Target, peroxiredoxin-1: MSSGNAKIGHPAPNFKATAVMPDGQFKDISLSDYKGKYVVFFFYPLDFTFVCPTEIIAFSDRAEEFKKINCQVIGASVDSHFCHLAWINTPKKQGGLGPMNIPLVSDPKRTIAQDYGVLKADEGISFRGLFIIDDKGILRQITVNDLPVGRSVDETGSDTIKPDVQKSKEYFSKQK

Starting nanobody (VHH), numbered sequentially rather than by an antibody scheme: EVQLVESGGGLVQAGGSLRLSCVASGINVGTSLLAWYRQPPGNERDWVATILFDRIGYADSVKGRFTVSRDNAKNTLYLQMNSLEPEDTATYYCWDLANNIWGQGTLVTVSS

Modelled complex:
């Protein structure tokens, strides 16, 4: 895990960034806007990959259960908010996300991924990471997985698309 | 490694009660985002309840009948199910959302 400013028991790094909101509109949001709520903030590597959409869709489908505990779920990747919107507007059968019930944050400068310690510096994308932040903005849990380690090979989601390129990524992802 | 093991399922008459347990290892139930789900026969998994620190949320279908609690000393999550109905028949799972780890499930059958 890359070093960053995200430390359990300490304030989670703040950010201000453009997100695609559930209504499809672009809005600048900050982590501090969500004080008073728990936040599940998760990173995924790239839009339009077949490896990630099932988890993102699962978080979106569960938005009502998170509302019942006053918890906001927010996703993020390095792609632009235009890319996020295009992915949302693409049907699931064509590799799209479909409509989302959670905001997707754009981190094109990689500063959020860097602050949270999930940036793969040599590739310019993030590890998959999930951060639980309490209602006072304090970081309480970190879960980080190296890409594509423990995802397309080792998880029950093994029905991911498997071209020869994916098998090459799979071999690299098994390094520990 | 995170591991979740459910127990306490069984056959119970309508109107009865059961308490399910989910014993965890590799995580701390007091600080983890945990949920109960259930899968009725031939159907998809349905959300039952979620707990995170002092926050507990319930699906409308179980609110007032089911109670989530935990015992931090035993690292165990509980689901107390009262006033059971045949529609509550399902395999019940606990889920660690952050690690995306499910238990093996425990079957609850409610007879009319």
């Amino acid at each position: 895990m890359s070093s960053g400013n995200a430390k359990i028991g300490h304030p989670a790094p703040n950010f201000k960034a453009t997100a695609v909101m559930p209504d499809g509109q672009f809005k600048d949001i900050s982590l501090s806007d969500y004080k008073g709520k728990y936040v599940v903030f998760f990173f995924y590597p790239l839009d339009f990959t077949f490896v990630c959409p099932t988890e993102i869709i699962a978080f979106s489908d569960r938005a009502e259960e998170f509302k019942k505990i006053n918890c906001q779920v927010i996703g993020a990747s390095v792609d632009s908010h235009f890319c996020h919107l295009a992915w949302i507007n693409t049907p699931k059968k064509q590799g799209g996300l479909g409509p989302m019930n959670i905001p997707l944050v754009s981190d094109p400068k990689r500063t959020i991924a860097q602050d949270y310690g999930v940036l793969k510096a040599d590739e310019g994308i993030s590890f998959r990471g999930l951060f639980i932040i309490d209602d006072k903005g304090i970081l309480r849990q970190i879960t980080v997985n190296d890409l594509p380690v423990g995802r397309s090979v080792d998880e029950t989601g093994s029905d991911t698309i498997k071209p020869d390129v994916q098998k090459s990524k799979e071999y690299f992802s098994k390094q520990k | 490694e995170v591991q979740l093991v459910e127990s306490g399922g069984g056959l119970v008459q309508a109107g009865g009660s059961l308490r399910l347990s989910c014993v965890a290892s590799g995580i701390n139930v007091g600080t983890s985002l945990l949920a109960w789900y259930r899968q009725p026969p031939g159907n998809e998994r349905d959300w039952v309840a979620t707990i995170l620190f002092d926050r507990i949320g319930y699906a409308d279908s179980v609110k007032g009948r089911f109670t989530v609690s935990r015992d931090n000393a035993k690292n165990t999550l509980y689901l107390q199910m009262n006033s059971l109905e045949p529609e509550d028949t399902a395999t019940y799972y606990c889920w660690d959302l952050a690690n995306n780890i499910w238990g093996q499930g425990t079957l609850v059958t409610v007879s009319s």

All structures and outcomes here were computed predictions, and none was tested by experiment.

The first mutant made the swaps L52F and I56T in CDR2 of the starting design, which served as the reference. L52 had packed against target Y38, I69 and I132, while I56 only grazed I69. For this pair, predicted binding to the target was lower. F52 kept Y38 and I132 but lost I69, and T56 stayed marginal. Losing that nonpolar contact may have outweighed new CDR3 contacts with target V40 and Q141. Neither swap was kept.

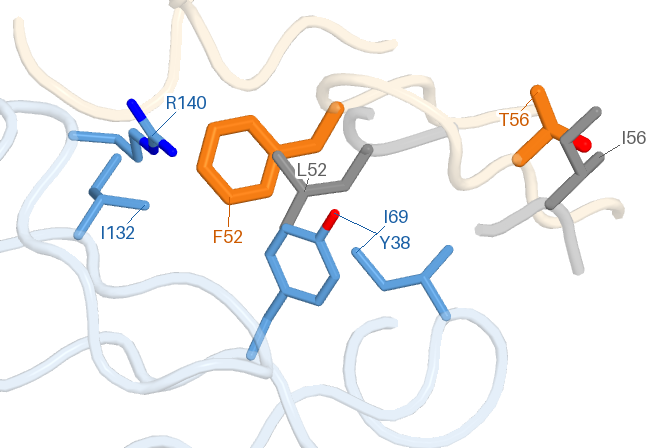
L52F and I56T near target Y38, I69, I132 and R140, with old side chains gray, new ones orange and target residues blue. Throughout, dashed lines are the polar contacts of just the one model drawn; a bond that most other predictions lack is treated as absent in the text.

The next mutant carried D54S and R55Y. D54 had brushed target Y38, whereas R55 had lain against Y38 and I69, hydrogen-bonded to the I69 backbone and formed a salt bridge with D135. Basically, these swaps pushed predicted binding far downward. No reliable pose emerged. Tyrosine cannot replace arginine's positive charge opposite target D135, which was one plausible cause.

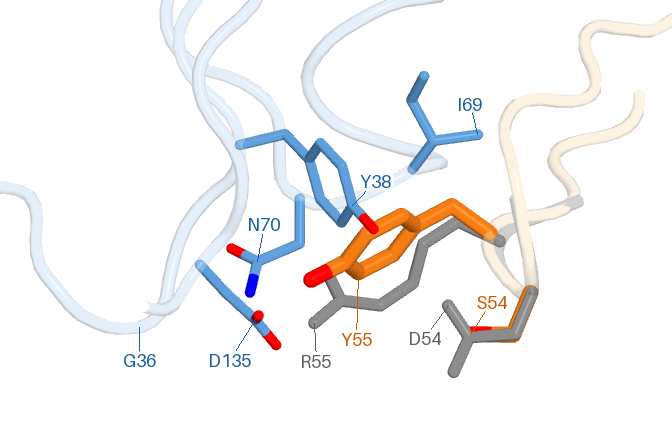
R55Y and D54S, overlaid on the reference pose, near target Y38, I69 and D135.

L33F in CDR1 was paired with G57D in CDR2. L33 had rested on target F66, and G57 had been in faint contact with K68 and I69. With both introduced, the modelled affinity of the binder for the target rose. The pose shifted: F33 lay against target Y38, I69 and I132, its backbone hydrogen-bonded to Q141, while D57 only skimmed Y38. Binder Y37 traded its hydrogen bonds to target R62 and E65 for one to the E65 backbone and packing against I69, and binder E44 gained a salt bridge to target K68. The larger ring probably suited this hydrophobic patch, although its effect was not separated from that of G57D. This mutant became the reference.

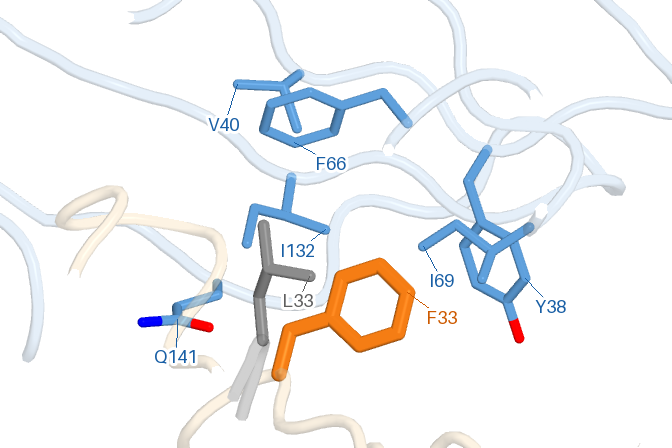
L33F among target Y38, F66, I69, I132 and Q141.

T31N and S32L changed two CDR1 residues that had only grazed target Q141. For these swaps, computed binding was much lower. N31 and L32 touched Q141 just as lightly, so the contacts did not explain the drop.

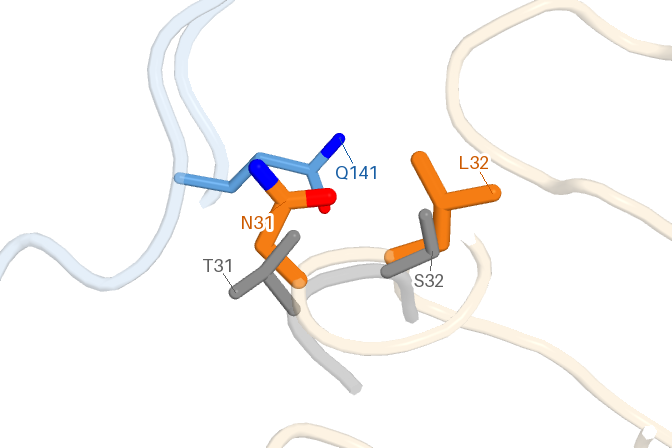
T31N and S32L beside target Q141.

T31V came with T50G. T31 had sat at the edge of target Q141, and T50, in CDR2, had leaned on I69. The pair pushed expected binding sharply downward, and the binder could not be placed with confidence. Glycine leaves no side chain to cover target I69 and makes the backbone more flexible, either of which could have contributed.

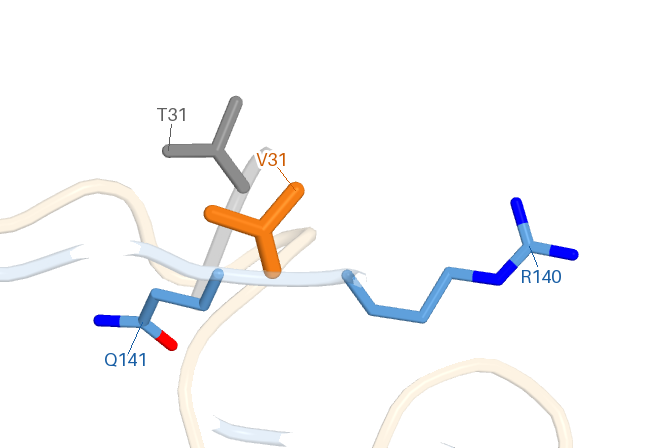
T31V near target R140 and Q141.

F33Q was combined with A98T in CDR3. F33 had covered target Y38, I69 and I132, and A98 had lightly touched F59, L130, I132, Q141 and T143. With these swaps introduced, predicted affinity fell steeply. There was no dependable pose to inspect, but a polar amide seemed a poor substitute for a phenyl ring on a largely nonpolar surface.

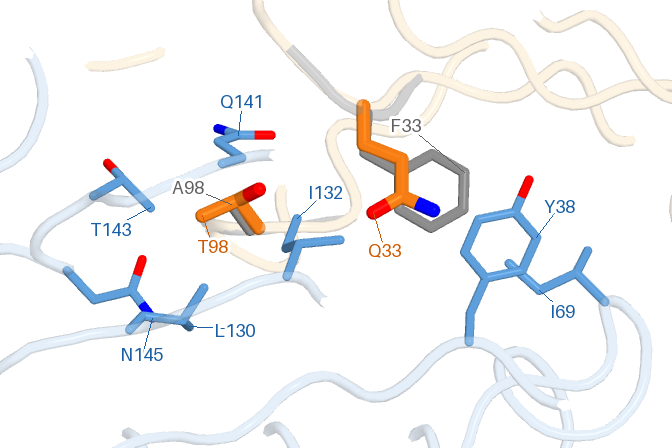
F33Q and A98T, overlaid on the reference pose, near target Y38, I69, L130, I132 and Q141.

S32R and N100D each added a charge. S32 had brushed target Q141, while N100, in CDR3, had hydrogen-bonded to the A58 backbone and rested on F59. For this mutant, modelled binding was far lower. R32 packed against target Q141, and salt bridges formed from binder D100 to target R62 and from binder R45 to target E65. However, the contacts of N100 were gone, and binder Y37 lost its hold on target E65 and I69. Exposed salt bridges often yield little once the cost of shedding water is paid, and these apparently did not cover the losses.

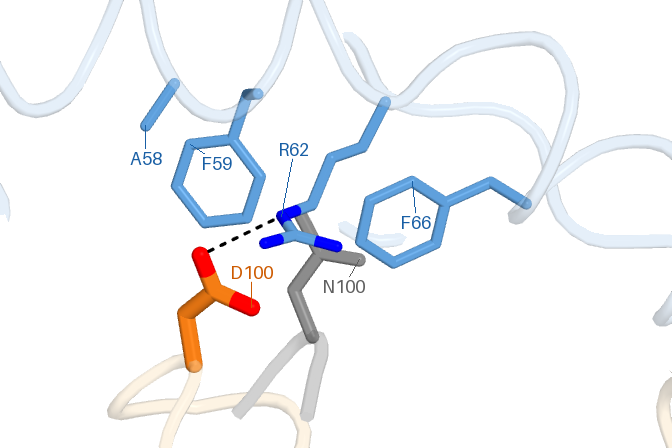
N100D near target A58, F59, R62 and F66.

Next came R55H and L97D. In the reference, R55 hydrogen-bonded to target Y38 and paired with D135, and L97, in CDR3, sat on F66 and I69. Basically, the two swaps drove computed binding far downward, leaving no trustworthy pose. A carboxylate would be costly to bury against target F66 and I69, and the shorter, mostly neutral histidine would be unlikely to keep the salt bridge. Either could have been responsible.

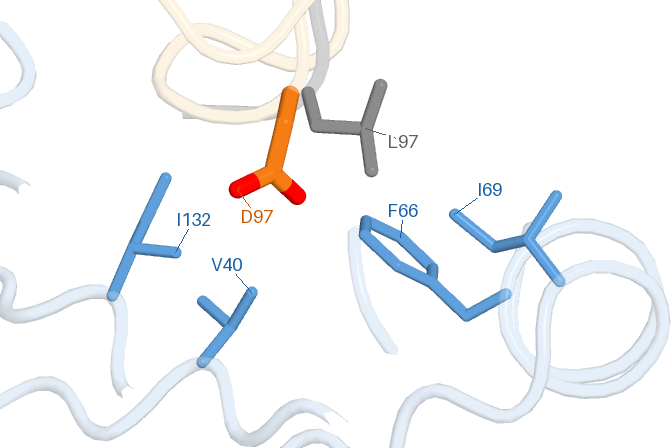
L97D, overlaid on the reference pose, near target V40, F66, I69 and I132.

T31N was tried with F33L, which restored the starting leucine. T31 had skimmed target Q141, and F33 had spanned Y38, I69 and I132. With this pair introduced, expected affinity fell a long way. L33 kept target I132 and its backbone bond to Q141 but no longer packed against Y38 or I69, and N31 remained peripheral. Binder E44 and D46 also lost their salt bridges to target K68. This fitted a role for the ring, although T31N had appeared in an earlier large drop too.

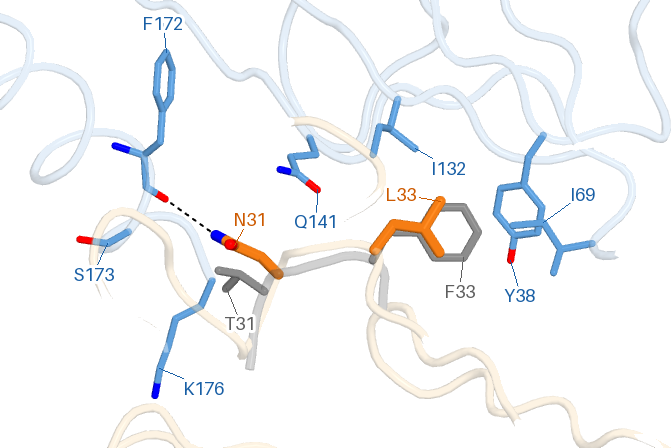
F33L and T31N near target Y38, I69, I132 and Q141.

Another mutant combined T31N, F33I and F53Y. T31 had bordered target Q141, F33 had occupied the patch around Y38, and F53, in CDR2, had lain against R140. For the three together, predicted binding was much lower, and the pose was uncertain. The smaller, branched isoleucine may have covered the patch poorly, but the other swaps could not be excluded as causes.

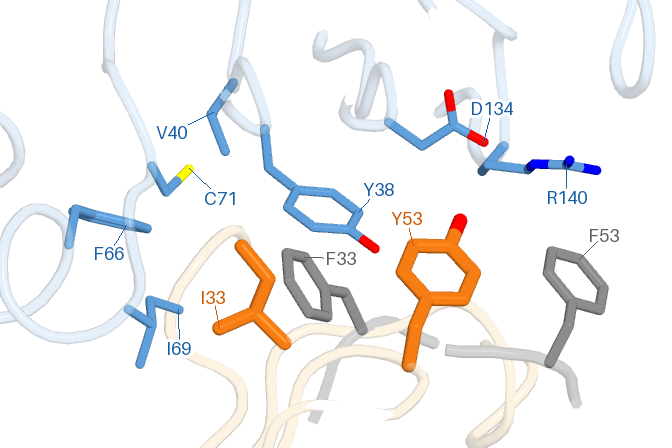
F33I and F53Y near target Y38, F66, I69 and R140.

S32Y, F53Y and A98W enlarged a residue in each CDR. S32 had grazed target Q141, F53 had rested on R140, and A98 had been loosely ringed by residues including L130, I132 and Q141. These swaps pushed modelled binding steeply downward. No pose was reliable enough to read, though tryptophan may simply have been too large for the space around binder position 98.

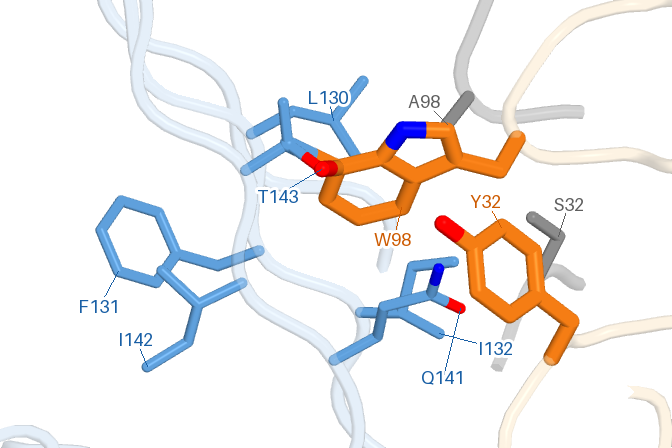
A98W and S32Y near target L130, I132, Q141 and T143.

S32Y and F53Y were then tried with L52F. In the reference, S32 lightly touched target Q141, and both L52 and F53 leaned on R140. With this set introduced, computed affinity fell. Y32 packed against target Q141, F52 reached Y38, I132, R140 and Q141, and Y53 added a hydrogen bond to the R140 backbone. Despite these and other gains, binder Y37 lost target E65 and I69, so bulk on one side may have unseated the other. The drop was smaller than in the preceding mutant, suggesting that A98W was harder to accommodate than L52F.

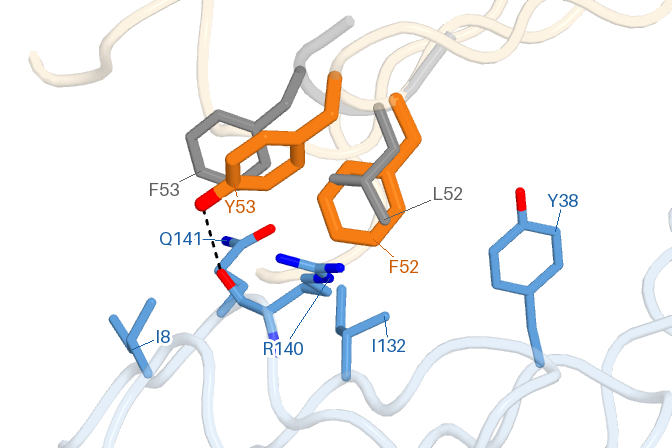
L52F and F53Y near target Y38, I132, R140 and Q141.

F33M was paired with N100D. F33 had contacted target Y38, I69 and I132, and N100 had engaged F59 and the A58 backbone. For these swaps, expected binding was far lower, with no dependable placement of the binder. Methionine is nonpolar but lacks a flat, rigid face, and aspartate cannot donate a hydrogen bond as asparagine does. Both differences may have mattered.

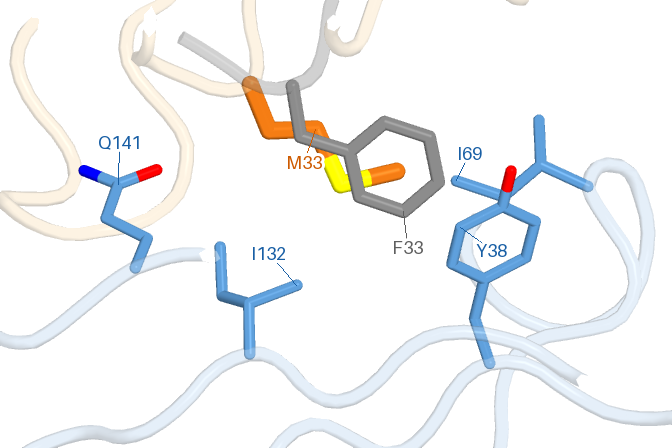
F33M among target Y38, I69, I132 and Q141.

T50I, F53G and A98S were made together. T50 had sat against target I69 and F53 against R140, while A98 had made only glancing contacts, including one with Q141. Basically, the combination pushed predicted binding upward. I50 stayed on target I69, S98 hydrogen-bonded to Q141, and G53 made no lasting contact. Binder L52 gained target Y38 and binder N100 gained R62, although binder F33 lost I69 and binder D46 lost its salt bridge to K68. Isoleucine plausibly matched I69 better than threonine, serine added a polar partner with little bulk, and glycine may have let CDR2 settle, but no single swap could be credited. This mutant became the reference.

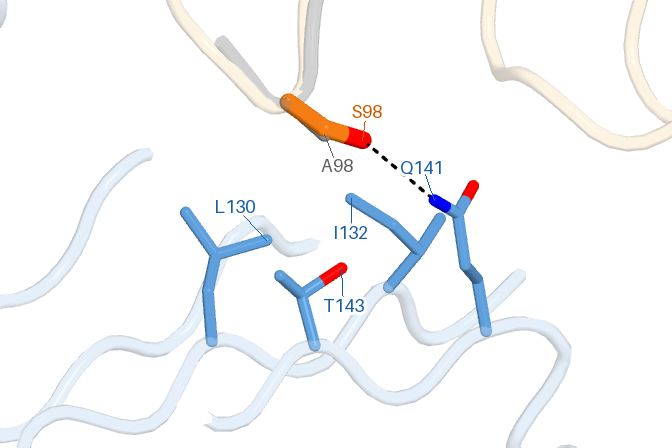
A98S near target L130, I132, Q141 and T143.

I50V and L97F were made on the new reference, where I50 touched target I69 and L97 lay across F66 and I69. With the two introduced, modelled affinity fell sharply, and no convincing pose was found. Both swaps preserved nonpolar character, which suggested that size and shape also mattered around target I69.

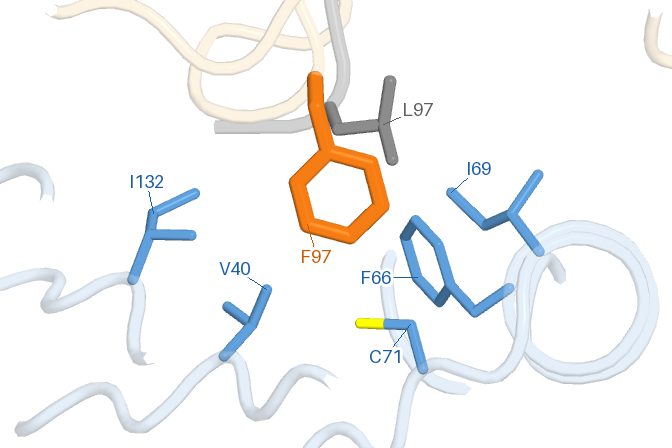
L97F near target V40, F66, I69 and I132.

I50L, R55G and S98L were combined. I50 had packed against target I69, R55 had bonded to Y38 and D135, and S98 had hydrogen-bonded to Q141. For this mutant, computed binding was much lower. The pose moved, with L50 on target Y38 and I69, L98 on V40 and I132, and G55 making no stable contact. Binder F33 lost its backbone bond to target Q141, binder Y37 lost E65, and binder D57 came close to the like-charged target D135. The added nonpolar packing probably could not offset the lost polar bonds and that repulsion. The swaps were not kept.

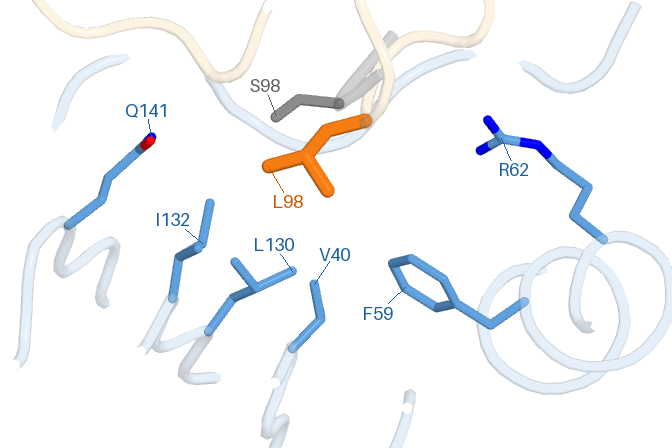
S98L, with the reference binder overlaid on the mutant's pose, near target V40, L130, I132 and Q141.

The best design overall carried L33F, T50I, F53G, G57D and A98S. It had a confidently modelled interface and was predicted to bind better than the start.

Final sequence: EVQLVESGGGLVQAGGSLRLSCVASGINVGTSFLAWYRQPPGNERDWVAIILGDRIDYADSVKGRFTVSRDNAKNTLYLQMNSLEPEDTATYYCWDLSNNIWGQGTLVTVSS

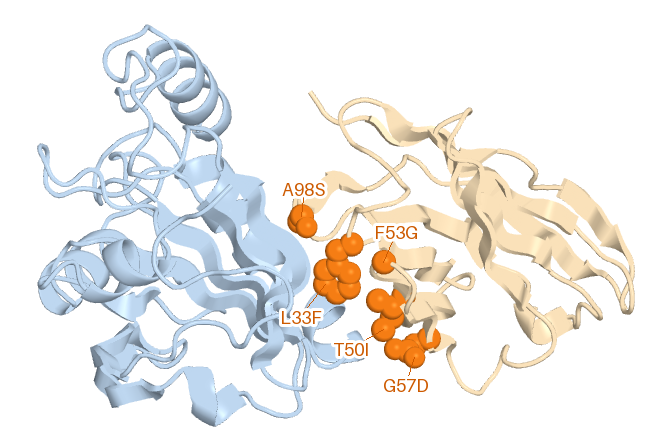
The whole final complex, with the target pale blue, the binder pale orange and side chains that differ from the start as orange spheres.

Taken together, the predictions favored closely fitted nonpolar side chains over target Y38, F66, I69 and I132: on the binder, phenylalanine at 33, isoleucine at 50 and leucines at 52 and 97. Around that core they favored specific polar partners, namely arginine at 55 for target D135 and Y38, a small hydrogen-bonding serine at 98 for target Q141, and asparagine at 100 for the target A58 backbone. The binder's framework also carried part of the interface, with Y37 on target E65 and I69, W47 on I69, W102 on R62 and E65, and E44 paired with K68, while W95 of CDR3 covered target E65 and F66. Binder position 53 did not need a ring in the final design.

The predictions disfavored mutants that replaced binder F33, R55, L97 or N100, removed the side chain at 50, put phenylalanine at 52 or added much bulk at 98. Mutants altered at 31 or 32 also fared worse, for reasons the contacts left unclear. Because swaps always came in groups, these preferences remained inferences. In general, the predictions favored preserving the fit of the core and its polar anchors over adding contacts at their expense.